# Side-chain changes in an antibody Fv modelled against a WXG100 protein

The target was a WXG100 family type VII secretion protein, or possibly one domain of it, from an unclassified Nocardioides. The site lay on a helical surface where alanines and other nonpolar residues are bordered by arginines and acidic side chains. All structures and binding outcomes here were computed, and none was measured experimentally.

Target sequence: MNIRIDPARITSGADAIASRAADMAVRRLAIERSVDSLLTGWRGDAAAAFEAQWQEWRADADRVIDGLAASTDALRCARDDLSSGDVSVGETQDRIRGRLG

Starting heavy-chain and light-chain variable domains: VH: QVQLVQSGAEVKKPGSSVKVSCKASGGSLSIGAVSWVRQAPGQGLEWMGGIYPAAGETNYAQKFQGRVTITADESTSTAYMELSSLRSEDTAVYYCARAISMKLFLAFWGQGTLVTVSS VL: DIVMTQSPDSLAVSLGERATINCKSSQSLTYGSKKDNILAWYQQKPGQPPKLLIYWASTRASGVPDRFSGSGSGTDFTLTISSLQAEDVAVYYCQQGDPNRATFGQGTKVEIK

Co-folded model of the target and the binder:
């Protein structure tokens, strides 16, 4: 595969995704403060059920945020490989997957 | 490939404060927290607290609440830990470390800063 | 606060033999669908900072040899060194990393017999 990819555009895209991941992390942390405050004054079976669902949501949110951060690292690694010429011609289209983009 | 470089060793008197710096280089900021972990001579690892740089949100171990202040300056990619009201038992190597996720899995560590508290 | 307790405090193992370190938490470290165990293992050699070996209870960090493996869930976790090498002489720590704070085990010193 002989696709030419502009390293600056890869950097720009990775930085944008990283910025979104950081924004999500800020919001996720703020929500946790609100939930902690709510649960401090709340007891009983309903509170326990809510806390269990919150813990599941928190785990899922963190997984999404971590995945976005890992994607930016993957993009930067692919940029560096393409810039260094490590990618074998004709066989390496797999490094950046444009499934939705 | 983040590298963390800490400020040099310090000798302090009881009752004073110390501020240790931790500068990240070779990479961009991640979403993970910057943590401070200390180790007294011959002792284990003790987490003191950390900061999520983008949010500015800090968390402190209960033992250090009220004595430790952790800050970050994103413009210089530097985090700081200040410990006040020093006592001889605060003699330790102080490490900064950076997580690779929202969880505190500390993948990157500074070289450590020896703080000696002596009369 | 989640207390992390390691056993044994020290361990002497012959070269090439298996070393096993246990870690117990005072609370479950399993989050979400019970597959996320917020547990890490670190190696520390004298005069060096700790090095992350295992995270998510069983995922090896980059550059960590295959002889290191982590297992367990809930409150009981194990670090295994399948064939001890001379360079594996170190102190090993388990650590829980959620919610928004860390606590370390007291450490396990591994030595060559």
């Amino acid at each position: 595969m002989n696709i030419r990819i502009d390293p600056a555009r890869i950097t720009s895209g990775a930085d944008a995704i990283a910025s979104r991941a950081a924004d999500m992390a800020v919001r996720r942390l703020a929500i946790e403060r609100s939930v902690d405050s709510l649960l401090t004054g709340w007891r009983g079976d309903a509170a326990a059920a809510f806390e269990a669902q919150w813990q599941e949501w928190r785990a899922d949110a963190d997984r999404v945020i971590d995945g976005l951060a890992a994607s930016t690292d993957a993009l930067r690694c692919a940029r560096d490989d393409l810039s260094s010429g490590d990618v074998s011609v004709g066989e390496t289209q797999d490094r950046i997957r444009g499934r939705l983009g | 490939q983040v590298q963390l470089v800490q400020s040099g060793a310090e000798v302090k008197k009881p009752g004073s404060s110390v501020k240790v710096s931790c500068k990240a280089s070779g990479g961009s900021l991640s979403i993970g927290a910057v943590s401070w972990v200390r180790q007294a001579p011959g002792q284990g690892l003790e987490w003191m607290g950390g900061i999520y740089p983008a949010a500015g949100e800090t968390n402190y171990a209960q033992k250090f609440q009220g004595r430790v202040t952790i800050t970050a300056d994103e413009s210089t990619s530097t985090a700081y830990m200040e410990l006040s009201s020093l006592r001889s038992e605060d003699t330790a190597v102080y490490y900064c470390a950076r997580a690779i996720s929202m969880k505190l899995f500390l993948a990157f560590w500074g070289q450590g800063t020896l703080v000696t508290v002596s009369s | 606060d989640i207390v992390m307790t390691q056993s044994p405090d020290s361990l002497a193992v012959s070269l090439g033999e298996r070393a096993t370190i246990n870690c117990k938490s005072s609370q479950s470290l399993t989050y979400g669908s019970k597959k996320d165990n917020i547990l890490a293992w670190y190696q520390q050699k004298p005069g060096q900072p700790p090095k992350l070996l295992i995270y998510w209870a069983s995922t090896r960090a980059s550059g960590v040899p295959d002889r290191f493996s982590g297992s367990g869930s809930g409150t009981d976790f194990t670090l295994t060194i399948s064939s001890l090498q001379a360079e594996d002489v170190a102190v090993y720590y388990c650590q829980q990393g959620d919610p928004n704070r860390a606590t370390f085990g007291q450490g396990t010193k591994v030595e060559i017999k």

Residues are numbered sequentially along each chain, not by an antibody numbering scheme. Each mutant was built on the current lead, initially the starting design, and compared with it.

## 1. Heavy-chain Ala55→Trp + light-chain Gly32→Val

Heavy-chain Ala55 in CDR-H2 rested against target Val26, while light-chain Gly32 in CDR-L1 grazed target Gln55, Glu56 and Ala59. The pair was predicted to weaken binding severely and was dropped. No reliable bound arrangement emerged. Both changes added bulk close to the target, so crowding at either position was plausible.

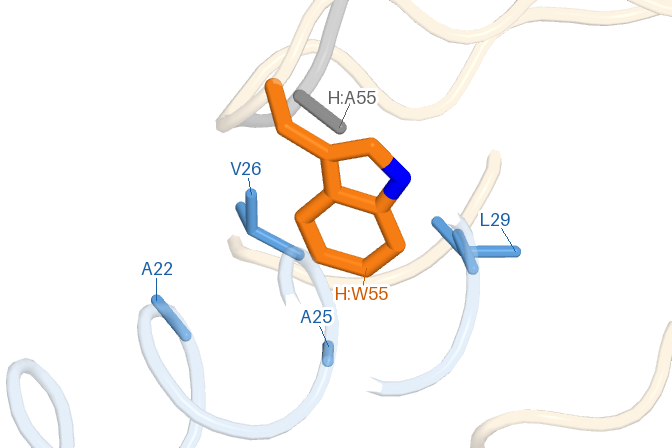
Heavy-chain Ala55→Trp laid onto the earlier pose near target Ala22, Ala25, Val26 and Leu29, with the old side chain gray, the new one orange and target residues blue. Throughout, dashed lines are the polar contacts of just the one model drawn; the text goes by what most predictions agree on, which may be fewer bonds.

## 2. Heavy-chain Lys103→Gln

Lys103 in CDR-H3 formed a salt bridge with target Asp62 but also lay near target Arg28 and Arg58. The modelled interface improved, and this mutant became the current lead.

Gln103 hydrogen-bonded to Asp62. Light-chain Tyr31 gained a hydrogen bond to target Arg28, and light-chain Lys34 settled against target Arg63. A neutral amide probably suited this mixed-charge patch because it could engage the aspartate without repelling the arginines.

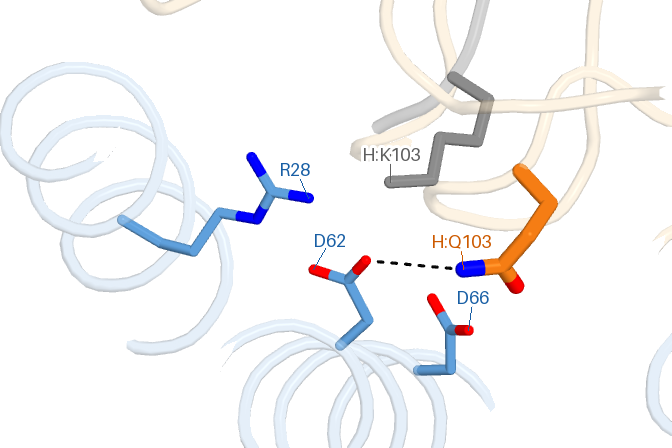
Heavy-chain Lys103→Gln with target Arg28, Asp62 and Asp66.

## 3. Heavy-chain Gln103→Phe + light-chain Ile38→Leu

Heavy-chain Gln103 supplied the hydrogen bond to target Asp62, whereas light-chain Ile38 had no stable target contact. The predicted effect was strongly negative, and neither change was kept. The complex could not be modelled with confidence. Phenylalanine cannot replace that hydrogen bond and may have fitted poorly among charged residues, although the leucine could also have disturbed CDR-L1.

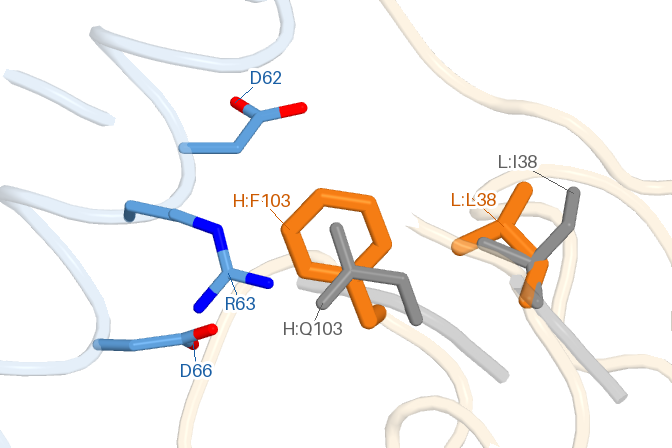
Heavy-chain Gln103→Phe + light-chain Ile38→Leu with target Asp62, Arg63 and Asp66.

## 4. Heavy-chain Asn59→Glu + Ser101→Tyr

Asn59 in CDR-H2 made no steady contact, and Ser101 in CDR-H3 only brushed target Asp66. Predicted binding was essentially unchanged, so the current lead stood.

Glu59 did not engage the target, but Tyr101 lay against target Asp66, Ala69 and Ala70 and hydrogen-bonded to Asp73. Heavy-chain Gln103 switched from target Asp62 to Asp66. Light-chain Ser33 gained hydrogen bonds to target Asp60, while light-chain Tyr31 lost those to target Arg28 and Arg58. The gains and losses may have cancelled.

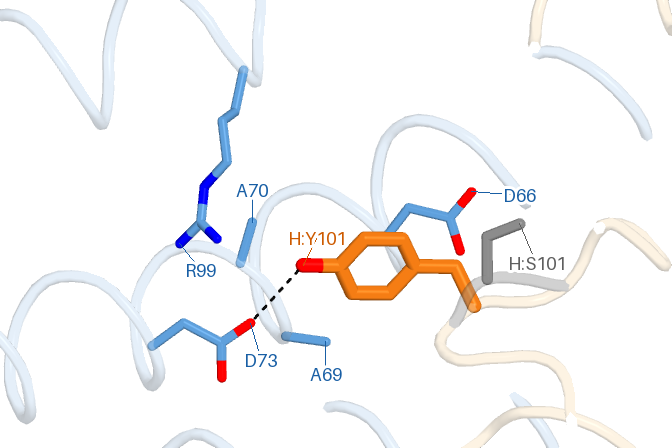
Heavy-chain Ser101→Tyr with target Asp66, Ala69, Ala70, Asp73 and Arg99.

## 5. Light-chain Asp36→Gln

Asp36 in CDR-L1 formed a salt bridge with target Arg63. The modelled interface neither improved nor deteriorated, and the change was not adopted.

Gln36 still leaned against Arg63. Light-chain Gly32 and Ser33 gained hydrogen bonds to target Glu56 and Asp60, respectively, as light-chain Tyr31 lost its bonds to target Arg28 and Arg58. The salt bridge appeared dispensable, perhaps because the loop had alternative polar partners.

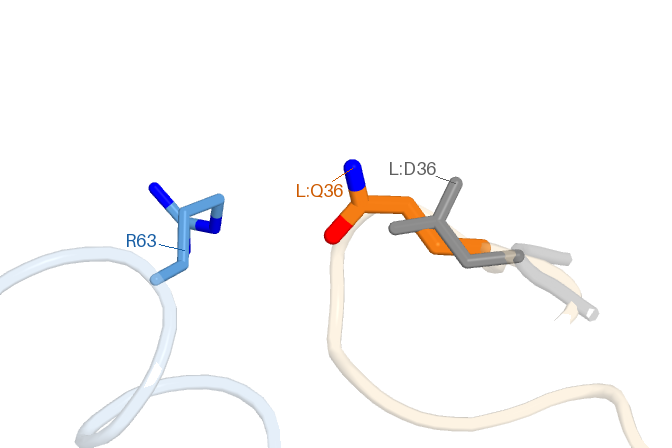
Light-chain Asp36→Gln with target Arg63.

## 6. Heavy-chain Asn59→Asp + light-chain Ser33→Gly

Heavy-chain Asn59 had no steady partner on the target, while light-chain Ser33 touched and hydrogen-bonded to target Glu56. Together the changes were predicted to weaken binding, and they were discarded.

Neither new residue held a target contact. Light-chain Tyr31 also lost its bond to target Arg58, and light-chain Lys34 its packing against target Arg63. Removing the hydroxyl and adding backbone flexibility may have loosened CDR-L1, but the aspartate's share was unresolved.

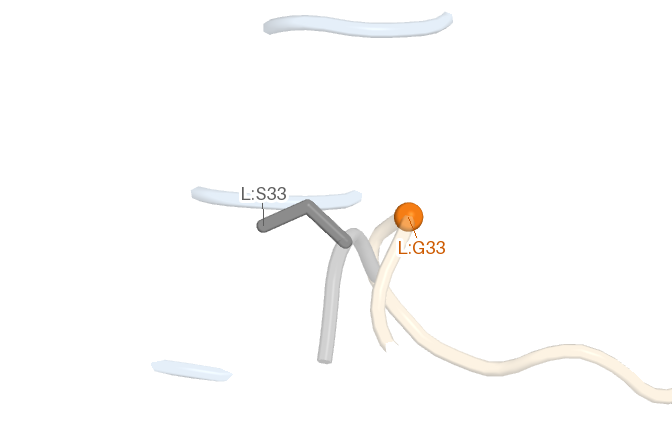
Light-chain Ser33→Gly, with the old binder laid onto the new pose and no target residue near enough to draw.

## 7. Heavy-chain Asn59→Asp + light-chain Pro99→Ile

The same heavy-chain change was paired with one at light-chain Pro99 in CDR-L3, which lightly touched target Arg28 and Asp62. The predicted effect was negative, leaving the current lead in place.

Heavy-chain Asp59 again made no steady contact, and light-chain Ile99 merely skimmed target Arg28, Leu29, Glu32 and Arg58. Losing the proline may have relaxed the loop without adding firm packing. Asp59, shared with the previous mutant, could equally have been responsible.

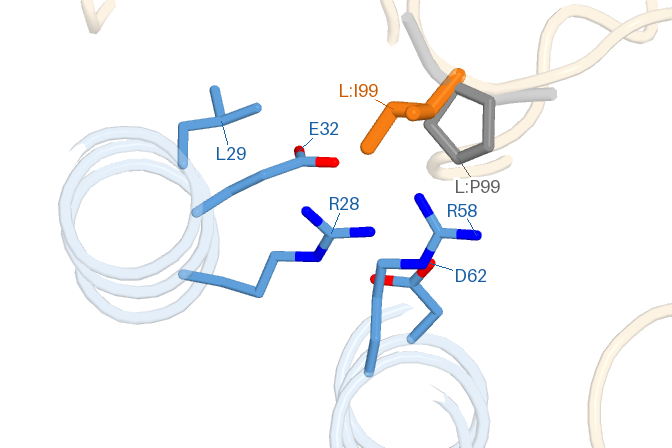
Light-chain Pro99→Ile with target Arg28, Leu29, Glu32, Arg58 and Asp62.

## 8. Heavy-chain Ile100→Asp

Ile100 in CDR-H3 had no persistent contact with the target. Replacing it was predicted to weaken binding sharply, so isoleucine stayed. The mutant gave no dependable pose, which the loss of a direct contact could not explain. Isoleucine may have supported the loop's shape, or the new charge may have been unfavorable near the target's aspartates.

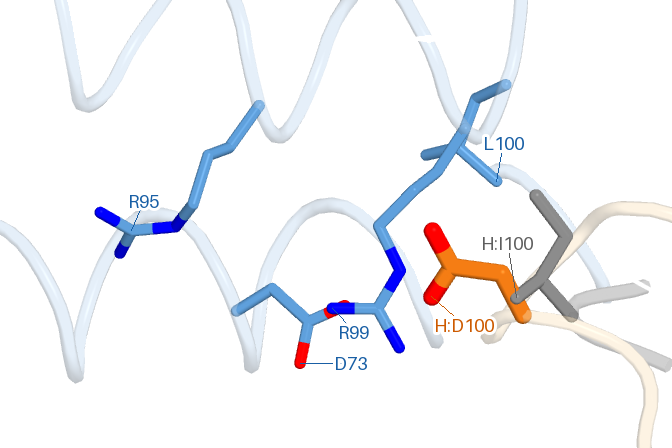
Heavy-chain Ile100→Asp laid onto the earlier pose, with target Asp73, Arg95, Arg99 and Leu100.

## 9. Heavy-chain Ala54→Glu + Phe108→Tyr

Ala54 in CDR-H2 made glancing contact with target Ala22 and Val26, and Phe108 in CDR-H3 had no steady contact. The predicted effect was neutral, and the pair was not carried forward.

Glu54 packed against Ala22 but brought its charge near target Asp23, so repulsion may have offset the closer fit. Tyr108 did not engage the target.

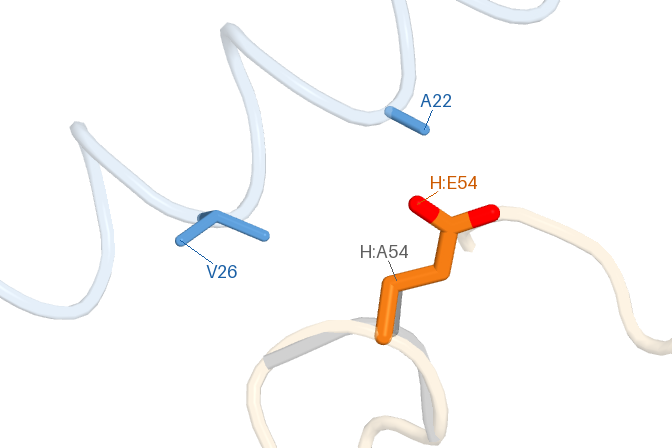
Heavy-chain Ala54→Glu with target Ala22 and Val26.

## 10. Light-chain Tyr31→Asn + Asp36→Ser

In CDR-L1, Tyr31 hydrogen-bonded to target Arg28, Arg58 and Asp62 and lay against Arg58 and Ala59, while Asp36 paired with target Arg63. The modelled interface deteriorated, and both original residues were retained.

Asn31 kept only the Arg58 hydrogen bond and the Ala59 contact, and Ser36 scarcely reached Arg63. Since glutamine had been tolerated at position 36, loss of the tyrosine's ring and reach seemed the likelier cause, though serine's shortness may also have mattered.

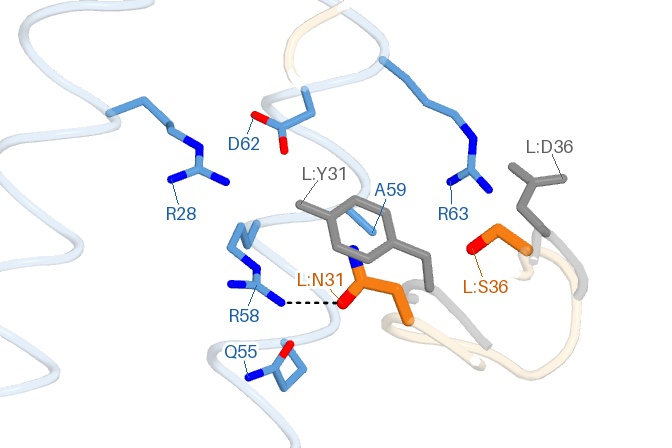
Light-chain Tyr31→Asn + Asp36→Ser with target Arg28, Gln55, Arg58, Ala59, Asp62 and Arg63.

## 11. Heavy-chain Met102→Arg + light-chain Pro99→Val

Heavy-chain Met102 nestled among target Ala25, Arg28, Leu29, Asp62 and Ile65, with its backbone hydrogen-bonded to Asp66. Light-chain Pro99 grazed target Arg28 and Asp62. The predicted effect was very unfavorable, and the mutant was set aside.

No credible bound pose was found. Arginine would place a positive charge in a largely nonpolar pocket beside Arg28, a likely mismatch, although the proline replacement may have contributed.

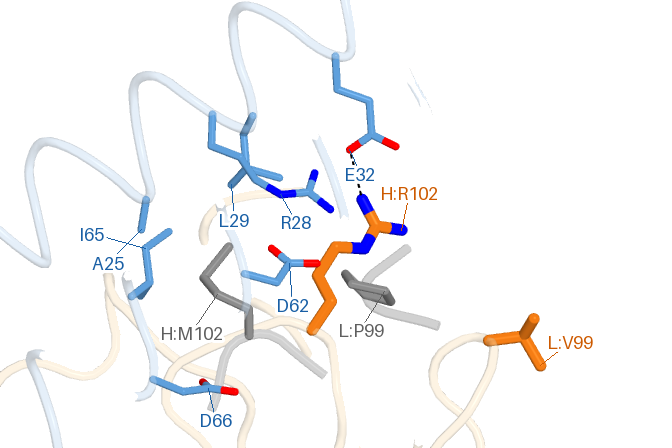
Heavy-chain Met102→Arg + light-chain Pro99→Val with target Ala25, Arg28, Leu29, Glu32, Asp62, Ile65 and Asp66.

## 12. Heavy-chain Glu57→Gln + light-chain Trp56→Ala

Heavy-chain Glu57 in CDR-H2 rested on target Leu29 and formed a salt bridge with Arg33. Light-chain Trp56 in CDR-L2 had no stable target contact. The combination was predicted to strengthen binding and became the current lead.

Heavy-chain Gln57 packed against both Leu29 and Arg33 and hydrogen-bonded to the latter, while light-chain Ala56 made no steady contact. Light-chain Gly32 and Ser33 gained hydrogen bonds to target Glu56 and Asp60. Heavy-chain Gln103 lost its bond to target Asp62, and light-chain Tyr31 its bonds to target Arg28 and Arg58. Similar exchanges had accompanied neutral outcomes, so the contacts did not clearly explain the gain, and neither change could be credited alone.

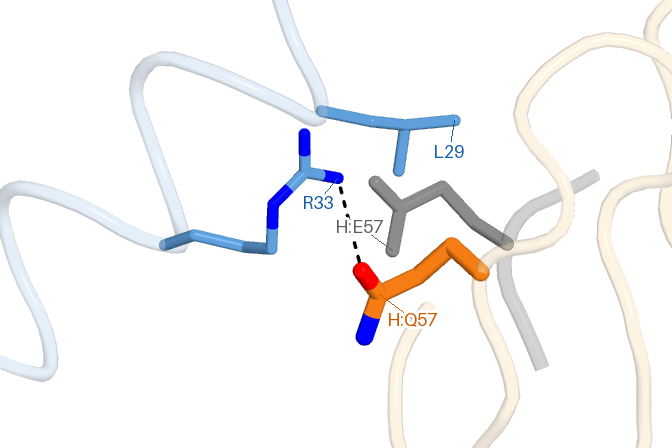
Heavy-chain Glu57→Gln with target Leu29 and Arg33.

## 13. Heavy-chain Gln57→Thr

Gln57 touched target Leu29 and Arg33 and hydrogen-bonded to the arginine. Predicted binding stayed about level, and glutamine was kept. Thr57 retained only the Leu29 packing, suggesting that a direct bond to Arg33 was not required.

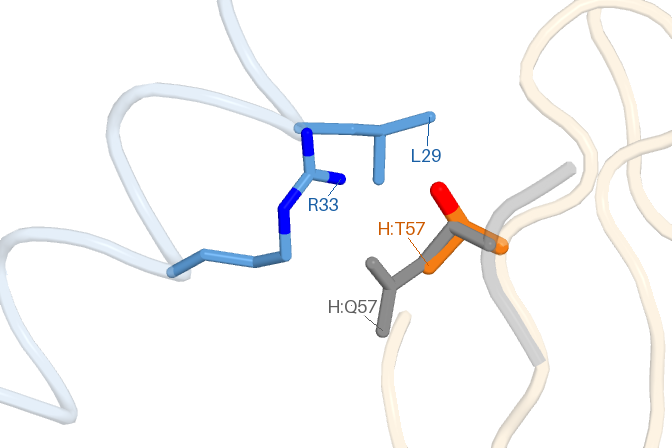
Heavy-chain Gln57→Thr with target Leu29 and Arg33.

## 14. Heavy-chain Gly32→Leu + Ser101→Ala

Gly32 in CDR-H1 made no steady contact, and Ser101 lay against target Asp66. The predicted effect was positive, and both changes entered the current lead.

The pose shifted, with Leu32 packing against target Ala69 and Ala101 only brushing Asp66. Heavy-chain Arg98 gained a salt bridge with target Asp73, heavy-chain Ile31 exchanged target Ile65 for Ala18, and light-chain Ser33 gained a backbone hydrogen bond to target Glu56. Heavy-chain Gln57 and Met102 lost packing against target Arg33 and Asp66, respectively. Leucine plausibly covered exposed nonpolar surface while alanine eased the shift, but their effects were not separated.

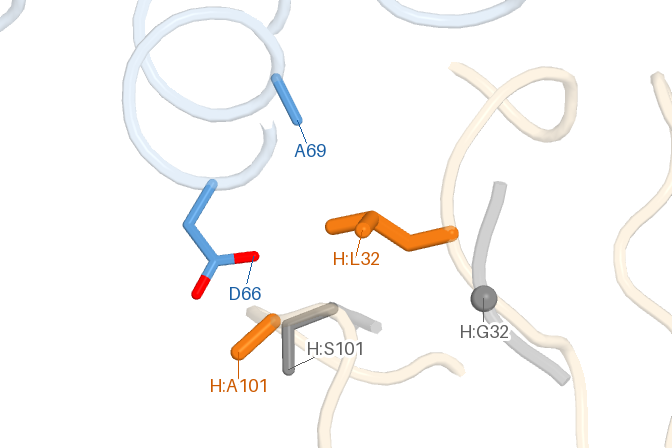
Heavy-chain Gly32→Leu + Ser101→Ala with target Asp66 and Ala69.

## 15. Heavy-chain Ser28→Val

Ser28 in CDR-H1 hydrogen-bonded to target Arg76 and, through its backbone, to Asp73. The modelled interface deteriorated, so serine was retained.

Val28 made neither bond and only grazed Arg76, and heavy-chain Met102 lost its packing against target Arg28. This charged edge of the site probably favored a small polar side chain over a branched nonpolar one.

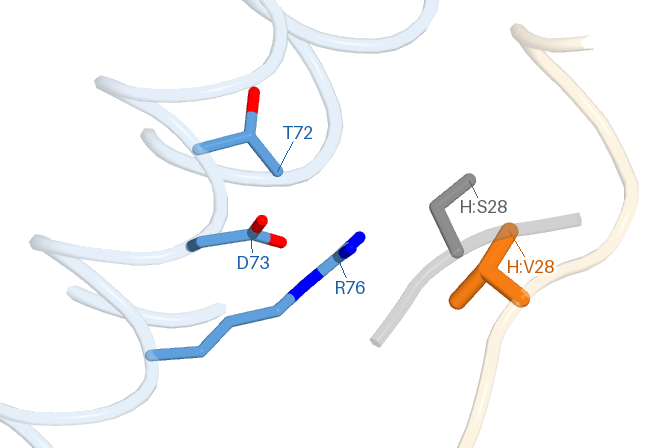
Heavy-chain Ser28→Val with target Thr72, Asp73 and Arg76.

## The resulting design and what the target favors

Mutant 14 was the best design overall, with a confidently modelled interface and predicted binding far better than at the start. It carried heavy-chain Gly32→Leu + Glu57→Gln + Ser101→Ala + Lys103→Gln and light-chain Trp56→Ala.

Final sequences: VH: QVQLVQSGAEVKKPGSSVKVSCKASGGSLSILAVSWVRQAPGQGLEWMGGIYPAAGQTNYAQKFQGRVTITADESTSTAYMELSSLRSEDTAVYYCARAIAMQLFLAFWGQGTLVTVSS VL: DIVMTQSPDSLAVSLGERATINCKSSQSLTYGSKKDNILAWYQQKPGQPPKLLIYAASTRASGVPDRFSGSGSGTDFTLTISSLQAEDVAVYYCQQGDPNRATFGQGTKVEIK

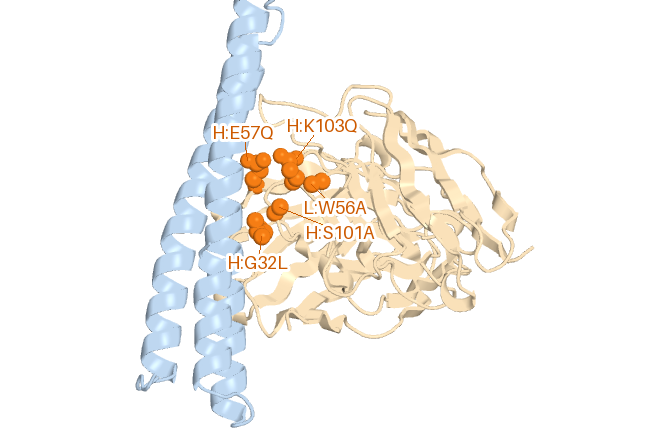
The whole final complex, with the target pale blue, the binder pale orange and side chains that differ from the start shown as orange spheres.

The predictions favored a nonpolar heavy-chain center. Met102 filled the pocket around target Ala25, Leu29 and Ile65, Ile31 and Leu32 covered the alanine-rich surface around target Ala69, Tyr52 rested on target Leu29, and the small Ala55 met target Val26.

Around that center, they favored polar side chains matched to the local charges. In the heavy chain, these were neutral Gln103 at target Asp62, Ser28 at target Arg76 and Arg98 at target Asp73. In the light chain, Ser33 and Asn100 bonded to target Glu56 and Glu32, respectively, and the Tyr31 ring lay against target Gln55 and Ala59. Salt bridges to target Arg33 and Arg63 appeared optional.

The clearest things to avoid, all in the heavy chain, were lysine at 103, aspartate at 100 and valine at 28. Evidence from paired changes also cautioned, less firmly, against bulk at heavy-chain 55 or light-chain 32, arginine at heavy-chain 102, phenylalanine at heavy-chain 103, aspartate at heavy-chain 59, and loss of light-chain Tyr31, Ser33 or Pro99.